# Nanobody design against 7,8-dihydroneopterin aldolase

The target is 7,8-dihydroneopterin aldolase from *Thermoclostridium stercorarium*.

Target, numbered sequentially: MLKIKLNNMQFYGYHGVLPEEKKLGQIFQVDVVVYISEECIKNDNLENTVNYVEIYNIVKNEIENQRYNLIEFLAERIAEKIHSFYSKPITRIIVRIRKPSAPINGILDYAEVEVDKNYG
Starting nanobody, numbered sequentially rather than by an antibody scheme: QVQLVESGGGLAKPGGSLRLSCVATGTIFGILAMGWYRQAPGKDRELVAEILGNGRIFYADSVKGRFTISRDDAKNAVYLQMSDLKSEDTAVYYCNIVQPPGYYPNGDLSNYWGQGTRVTVSS

Predicted structure:
């Protein structure tokens, strides 16, 4: 089993339930882990591999060009779109989204959600 | 250059039906997702229905069993058949088409939005 990880991708977006989140936006930090069947990676062939640049651009599009209230729903939509693009080689996707500037009445480094989707 | 042209909106009575159409002009090199979003007055835009490149379909709970999304790849079109319309379905409906990343690693996704078509449901 092969894992491809994209760690701490950062984008500006407008996801959230609070008015200031929707109006002002914030930075979102995203991790993606993609699990791939080793059988699909037996050849040095670009067309049969998972390309982390393509995954990056899918994540970028969802964060920058969509607006959702719940970041766990955003994480689910990201996983679904990545799997749709690479459905046969991918068996599991983990998406983590962090709000380092989350408007919480308290002191912490960030809020984080994690979605763990099994596809096969 | 790709442009999305939406049509089929209008006035309907509760329990009525409308069919929204969205046709892409220009060259489409693939489909990661096609979908319909809506924005009611004073509310945020929300996902209504989406069909992914692999055929998987997603519906918002508020429209399940009443709305049907479909696509016609030969026409580069996506449709939303709306049945059993309710007053809460009143909104501007926007088509969205997302092309996948380019064939080579350096390609960005293309993300297109229509201008919106108004649906009004009132007695």
């Amino acid at each position: 089993m092969l894992k491809i990880k994209l760690n701490n991708m950062q984008f500006y977006g407008y996801h959230g339930v609070l008015p200031e989140e929707k109006k002002l936006g914030q930075i979102f930090q995203v991790d993606v882990v993609v699990y791939i069947s080793e059988e699909c990676i037996k050849n040095d062939n670009l067309e049969n591999t998972v390309n982390y640049v393509e995954i990056y651009n899918i994540v970028k599009n969802e964060i920058e060009n969509q607006r959702y209230n719940l970041i766990e729903f955003l994480a689910e939509r990201i996983a679904e779109k990545i799997h749709s693009f690479y459905s046969k080689p991918i068996t599991r996707i983990i998406v983590r989204i962090r709000k380092p500037s989350a408007p919480i009445n308290g002191i912490l480094d960030y809020a984080e959600v994690e979605v763990d989707k099994n596809y096969g | 250059q790709v442009q999305l042209v939406e049509s089929g909106g209008g006035l309907a009575k509760p329990g009525g039906s409308l069919r929204l159409s969205c046709v892409a002009t220009g060259t489409i090199f693939g489909i990661l997702a096609m979908g319909w979003y809506r924005q009611a007055p004073g509310k945020d835009r929300e996902l209504v229905a989406e069909i992914l490149g692999n055929g998987r379909i997603f519906y918002a709970d508020s429209v399940k069993g009443r709305f049907t999304i479909s696509r016609d790849d030969a026409k580069n079109a996506v449709y939303l058949q709306m049945s059993d319309l309710k007053s809460e379905d009143t909104a501007v409906y926007y088509c969205n088409i997302v092309q996948p990343p380019g064939y080579y690693p350096n390609g960005d996704l293309s993300n297109y939005w229509g201008q919106g078509t108004r649906v009004t449901v009132s007695s």

Every structure and every outcome on this page is computed; none of it has been measured in an assay.

1. The first design changes two neighbors in CDR3, D108S/L109V. Were the binder to take on both mutations, the predicted result would be an improvement in binding, and the pair becomes the incumbent. L109 lies against the target's N57, I58 and N61, and V109 keeps all three contacts, so a smaller nonpolar side chain still seems to suit this patch. Position 108 only grazes N57, before and after. Elsewhere, the binder's Y104 gains packing on the target's L46, and W113 on Q66. The two mutations are not separated, so neither gets the credit alone.

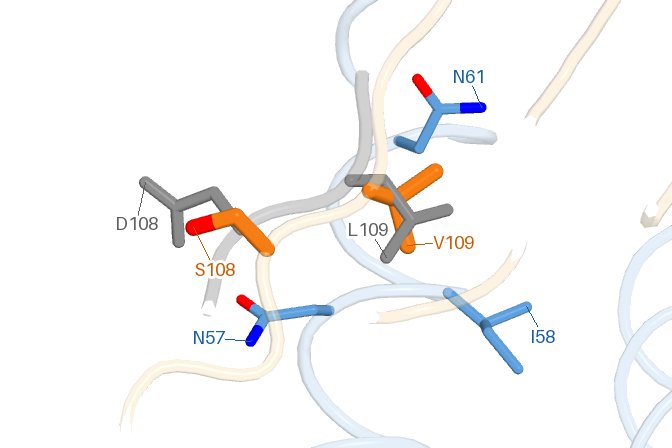
Close-up of D108S/L109V with the target's N57, I58 and N61 in blue, the old side chains in gray and the new ones in orange. Here and below, any dashes link polar atoms that lie close in one sampled model; some don't hold up in repeat predictions, and the text doesn't count them.

2. This design joins G30R in CDR1 to N54S in CDR2. The G30R/N54S variant looks like a much worse binder than the running best, by prediction, so the incumbent stays. G30 has no steady contact with the target, while R30 packs against F85. S54 keeps what N54 had: a hydrogen bond from its backbone to the target's S84, and packing on the same residue. The modelled packing of Y104 on L46 and W113 on Q66 disappears, but that hardly seems enough to explain so large a drop.

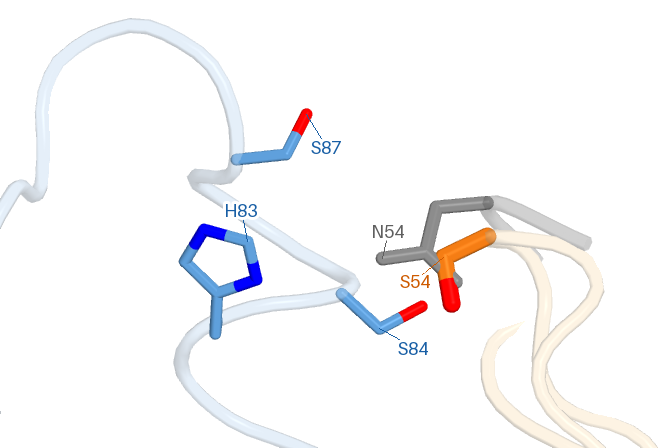
Close-up of N54S with the target's H83, S84 and S87.

3. R56K is a single mutation in CDR2, where R56 forms a salt bridge with the target's E80. Owing to R56K, the complex is predicted to stay about as strong as before, and the incumbent is kept. K56 holds the salt bridge and also packs on E80. The likely reason is simple: lysine carries the same positive charge as arginine, and a positive charge is what an acidic partner needs.

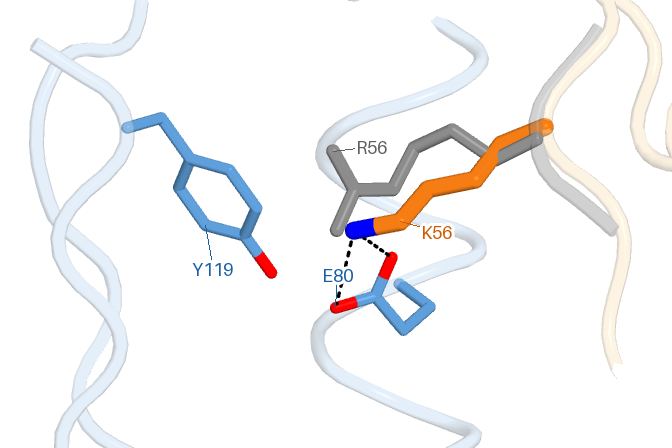
Close-up of R56K with the target's E80 and Y119.

4. P101K/Y104L changes two CDR3 residues that both touch the target. With P101K/Y104L in place, binding to the target is predicted to be far weaker than for the running best, which remains the incumbent. P101 sits on E54, I58 and F85, and Y104 on L46 and N51. The model does not settle on a reliable placement for the variant, so its new contacts cannot be read. A charged lysine is probably a poor replacement for proline beside the nonpolar I58 and F85, though the share owed to Y104L is unknown.

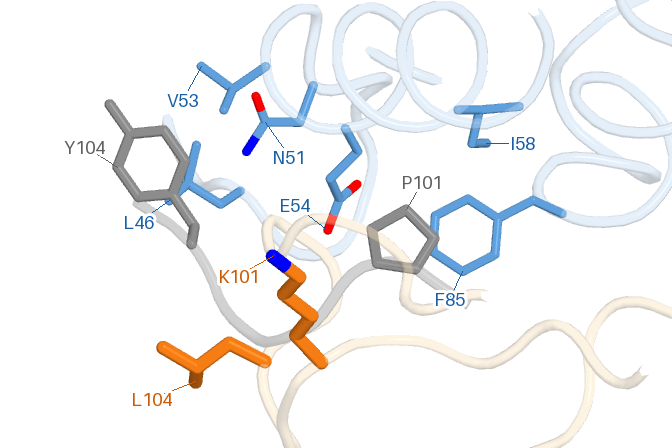
Close-up of P101K/Y104L, with the variant laid onto the earlier design's pose and the target's L46, N51, V53, E54, I58 and F85 shown.

5. G30R returns, this time with G107T in CDR3. G30R/G107T is predicted to be favorable for binding and becomes the incumbent. G107 offers only a backbone hydrogen bond to the target's N57. T107 keeps it and adds a second hydrogen bond to N57, plausibly because threonine brings a hydroxyl group that glycine lacks. N111 also gains a hydrogen bond to N61, while Y104 loses its packing on L46 and N106 its backbone hydrogen bond to N57. R30 only skims F85. The gain belongs to the pair, since neither mutation is tried alone.

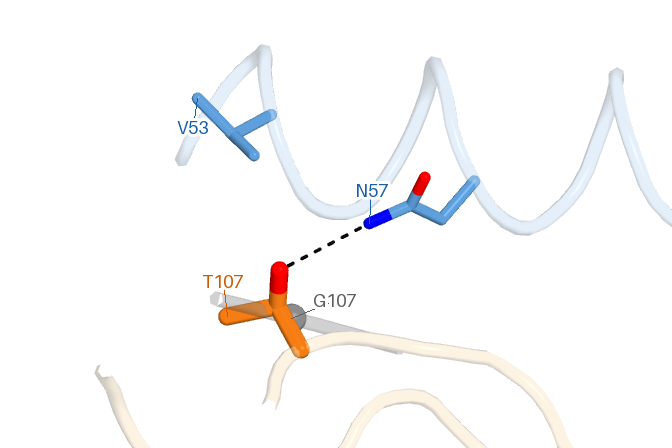
Close-up of G107T with the target's V53 and N57.

6. L32I swaps one nonpolar CDR1 residue for another of the same size but different shape. Were the binder to take on L32I, the result would be a large predicted loss of binding, so the incumbent stands. I32 still packs on the target's I58, K81 and F85, and even adds a backbone hydrogen bond to S84. The damage shows elsewhere: Y37 loses its hydrogen bond to Y68, N96 its hydrogen bond to Q66, and D44 its packing on K22. The branched isoleucine may shift how the binder sits, but the local contacts alone do not explain the result.

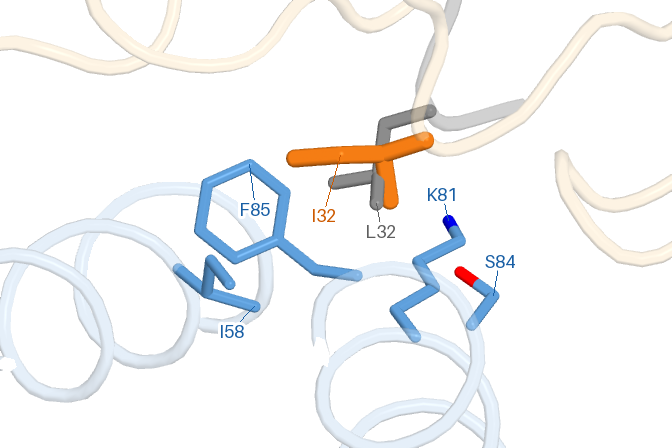
Close-up of L32I with the target's I58, K81, S84 and F85.

7. This design pairs R56K in CDR2 with P100M in CDR3. The R56K/P100M variant looks like a worse binder than the running best in the predictions, and the incumbent is unchanged. K56 again keeps its salt bridge with E80. P100 packs only on F85, whereas M100 spreads over E54, I58 and F85. Meanwhile its neighbor P101 loses E54 and I58, and Y37 loses its hydrogen bond to Y68. The longer methionine may be crowding P101 off its patch. R56K was neutral alone in an earlier background, which points suspicion at P100M without proving it.

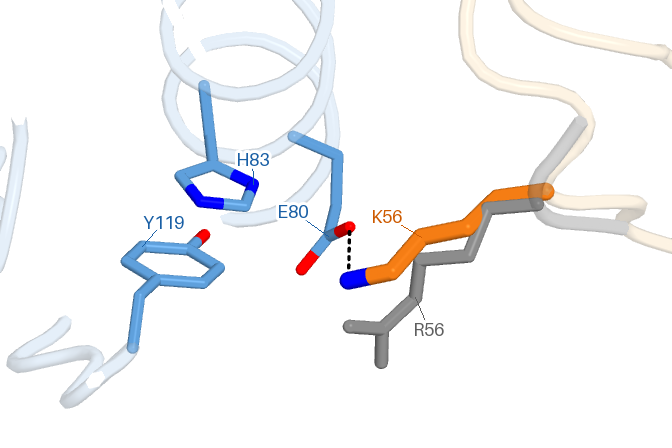
Close-up of R56K with the target's E80, H83 and Y119.

8. V98I/Y104D makes two changes in CDR3. Owing to V98I/Y104D, the complex is predicted to weaken, and the incumbent stays in place. V98 just brushes N61 and Q66; I98 brushes E62 and K81 as well. Position 104 has no steady contact with the target either before or after. The losses lie nearby: P101 comes off F85, T107 loses its side-chain hydrogen bond to N57, and N111 no longer packs on N65. Aspartate brings a new negative charge, but its direct contacts do not show why that would matter.

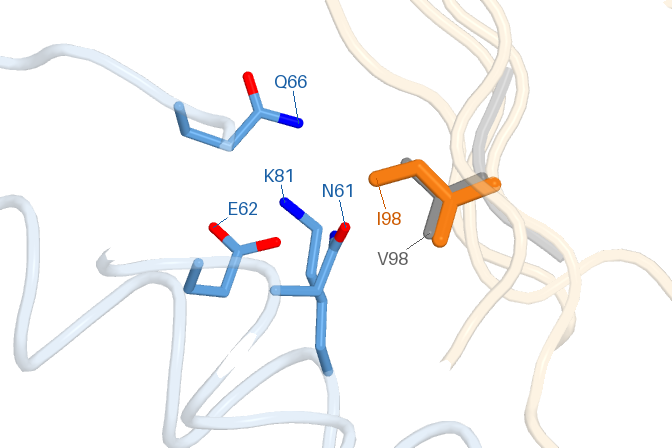
Close-up of V98I with the target's N61, E62, Q66 and K81.

9. P100M is tried again, now with N106I, also in CDR3. With P100M/N106I in place, binding to the target is predicted to be weaker than for the running best, so the incumbent holds. M100 once more covers E54, I58 and F85, and I106 finds new packing on V53, where N106 had no steady contact. P101, however, loses all three of its contacts: E54, I58 and F85. The new nonpolar contacts apparently do not make up for displacing that proline, although the two mutations are not separated.

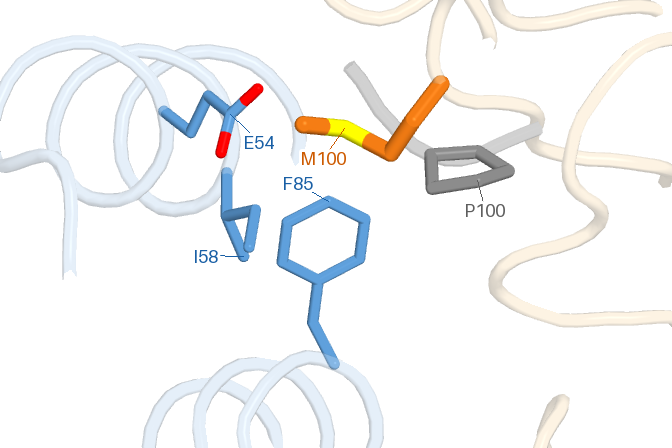
Close-up of P100M with the target's E54, I58 and F85.

10. Here V98I stands alone. V98I is predicted to be favorable for binding, and it becomes the incumbent. I98 makes the same light contacts with N61, E62, Q66 and K81 as it did beside Y104D, and N111 gains a hydrogen bond to Q66. A slightly larger nonpolar side chain may fill this spot better. Set against the same parent design, the comparison also assigns the earlier pair's predicted weakness to the addition of Y104D.

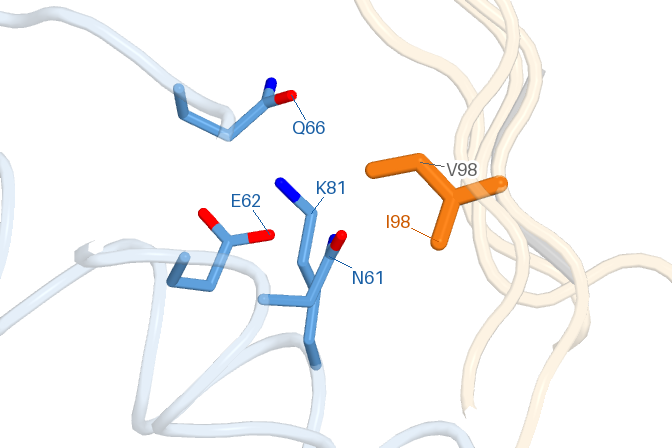
Close-up of V98I with the target's N61, E62, Q66 and K81.

11. E50D shortens an acidic side chain in CDR2. Were the binder to take on E50D, the predicted result would be a loss of binding, and the incumbent remains. E50 forms salt bridges with both R77 and K81 of the target; D50 keeps only the one with R77. F58 also loses its packing on R77, and N111 its hydrogen bond to Q66. The charge is unchanged, so the likely problem is reach: aspartate is too short to serve both basic partners.

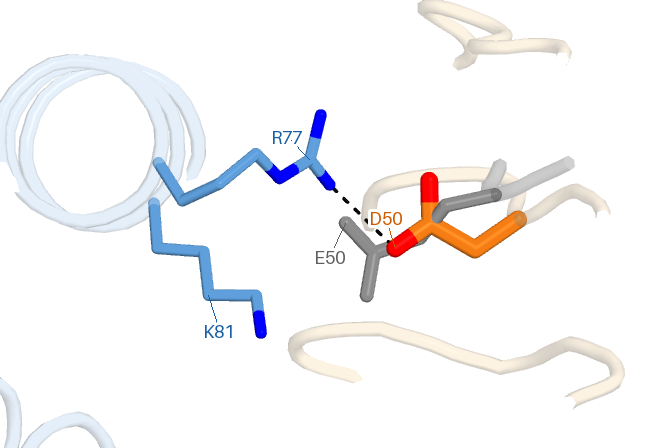
Close-up of E50D with the target's R77 and K81.

12. R30M in CDR1 is combined with P101W in CDR3. The R30M/P101W variant looks like a worse binder than the running best, again by prediction, and the incumbent is kept. M30 packs on F85, which R30 only grazes. W101 has no steady contact, whereas P101 covers E54, I58 and F85. T107 picks up a hydrogen bond to E54, but N111 loses the one to Q66. Tryptophan is probably too bulky for the place proline occupies, though R30M may also contribute.

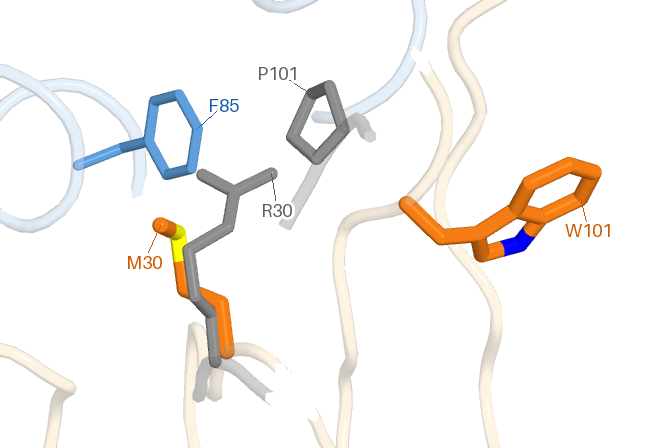
Close-up of P101W/R30M, with the old binder laid onto the new pose and the target's F85 shown.

13. L52I/G53K alters two adjacent CDR2 residues. Owing to L52I/G53K, the complex is predicted to weaken greatly, so the incumbent stands. L52 packs on E80, K81 and S84; I52 loses K81. G53 gives a backbone hydrogen bond to S84, which K53 replaces with mere packing. N54 loses its own backbone hydrogen bond to S84, L32 its packing on I58, and Y37 its hydrogen bond to Y68. A large charged side chain in place of glycine may well disturb this loop, but L52I could share the blame.

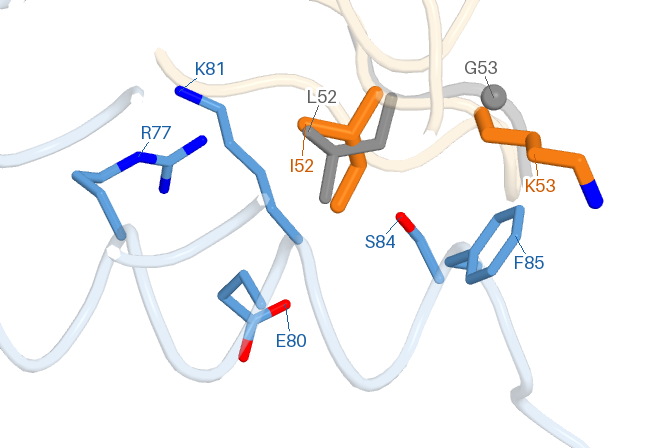
Close-up of L52I/G53K with the target's R77, E80, K81, S84 and F85.

14. T107V/V109A trims two CDR3 contacts at once. With T107V/V109A in place, binding to the target is predicted to be far weaker than for the running best, and the incumbent is retained. V107 loses both hydrogen bonds to N57 and merely grazes it. A109 keeps N61 but gives up N57 and I58. P101 also moves from F85 to N57, and N111 loses its hydrogen bond to Q66. Valine has no hydroxyl group and alanine is smaller than valine, which fits both local losses; their separate costs are unknown.

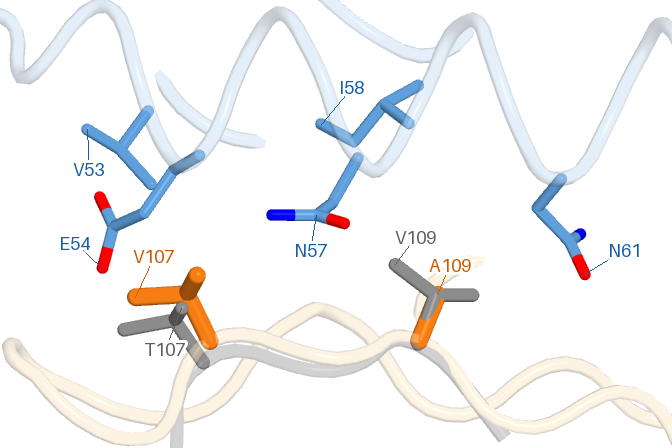
Close-up of V109A/T107V with the target's V53, E54, N57, I58 and N61.

15. L32I reappears, joined by I98T in CDR3. L32I/I98T is predicted to be strongly unfavorable for binding, leaving the incumbent as it was. I32 again packs on I58, K81 and F85 and adds a backbone hydrogen bond to S84. T98 grazes only N61. Y37 loses its hydrogen bond to Y68, L52 its packing on K81, and N54 its backbone hydrogen bond to S84. This agrees with the large predicted cost of L32I alone; whether the smaller, more polar threonine adds to it cannot be told.

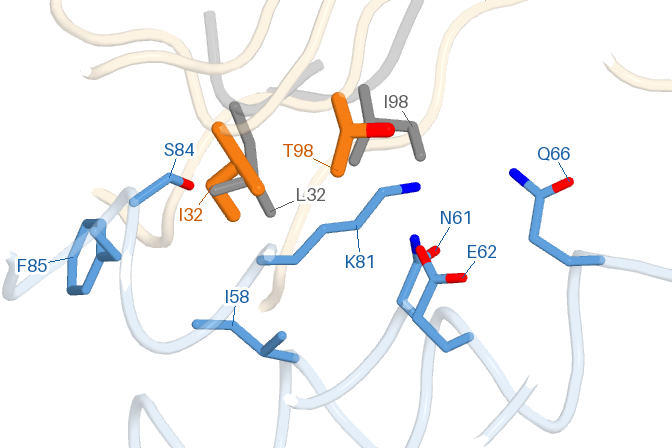
Close-up of L32I/I98T with the target's I58, N61, E62, Q66, K81, S84 and F85.

16. I98T is now paired with P101V, both in CDR3. Were the binder to take on I98T/P101V, the result would be a large predicted loss of binding, so the incumbent stays. T98 again touches only N61, and lightly. V101 has no steady contact, while P101 covers E54, I58 and F85. R30 gains packing and a hydrogen bond to the backbone of F85, but Y37 loses Y68, N96 loses Q66 and L47 loses F73. Valine is nonpolar too, so polarity alone does not explain the lost contacts at 101.

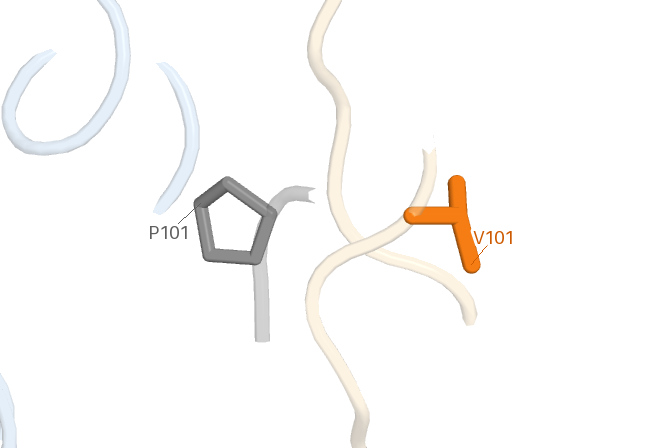
Close-up of P101V, with the old binder laid onto the new pose and no target residue close enough to be drawn.

The overall best is the design carried forward from V98I. It differs from the start by G30R, V98I, G107T, D108S and L109V, and is predicted to bind far better.

Final nanobody: QVQLVESGGGLAKPGGSLRLSCVATGTIFRILAMGWYRQAPGKDRELVAEILGNGRIFYADSVKGRFTISRDDAKNAVYLQMSDLKSEDTAVYYCNIIQPPGYYPNTSVSNYWGQGTRVTVSS

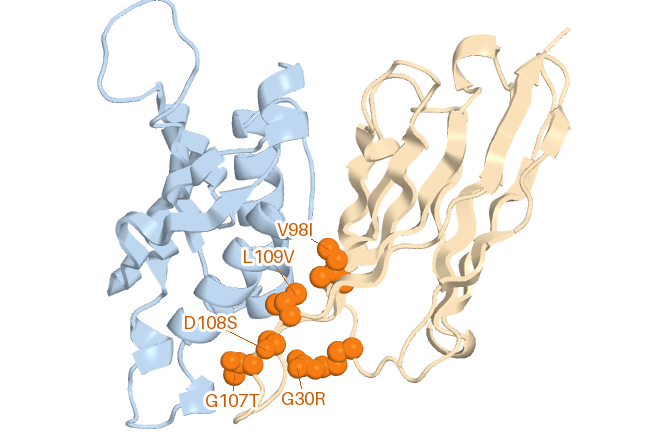
The whole final complex, with the target in pale blue, the binder in pale orange and the side chains that differ from the start as orange spheres.

**What this target wants from a binder**

The predictions favor matching charge in CDR2: a glutamate at 50, long enough to reach both R77 and K81, and a positive side chain at 56 for E80, where arginine and lysine look equivalent. They also favor keeping L52 and G53 together beside S84, though only a joint change tests them.

In the middle of the site, I58 and F85 call for compact nonpolar contacts. L32 looks hard to replace, even with isoleucine. P101 is best kept, since lysine, tryptophan and valine all appear in weaker designs, each alongside another mutation. P100 also looks better left alone, as methionine there coincides with P101 losing contacts.

Along CDR3, threonine at 107 suits the polar N57, valine at 109 suits N57, I58 and N61, and isoleucine at 98 is modestly favored. Replacing Y104 with aspartate is best avoided. Finally, extra packing on F85 from position 30 is no sign of success: it appears in many of the weaker designs.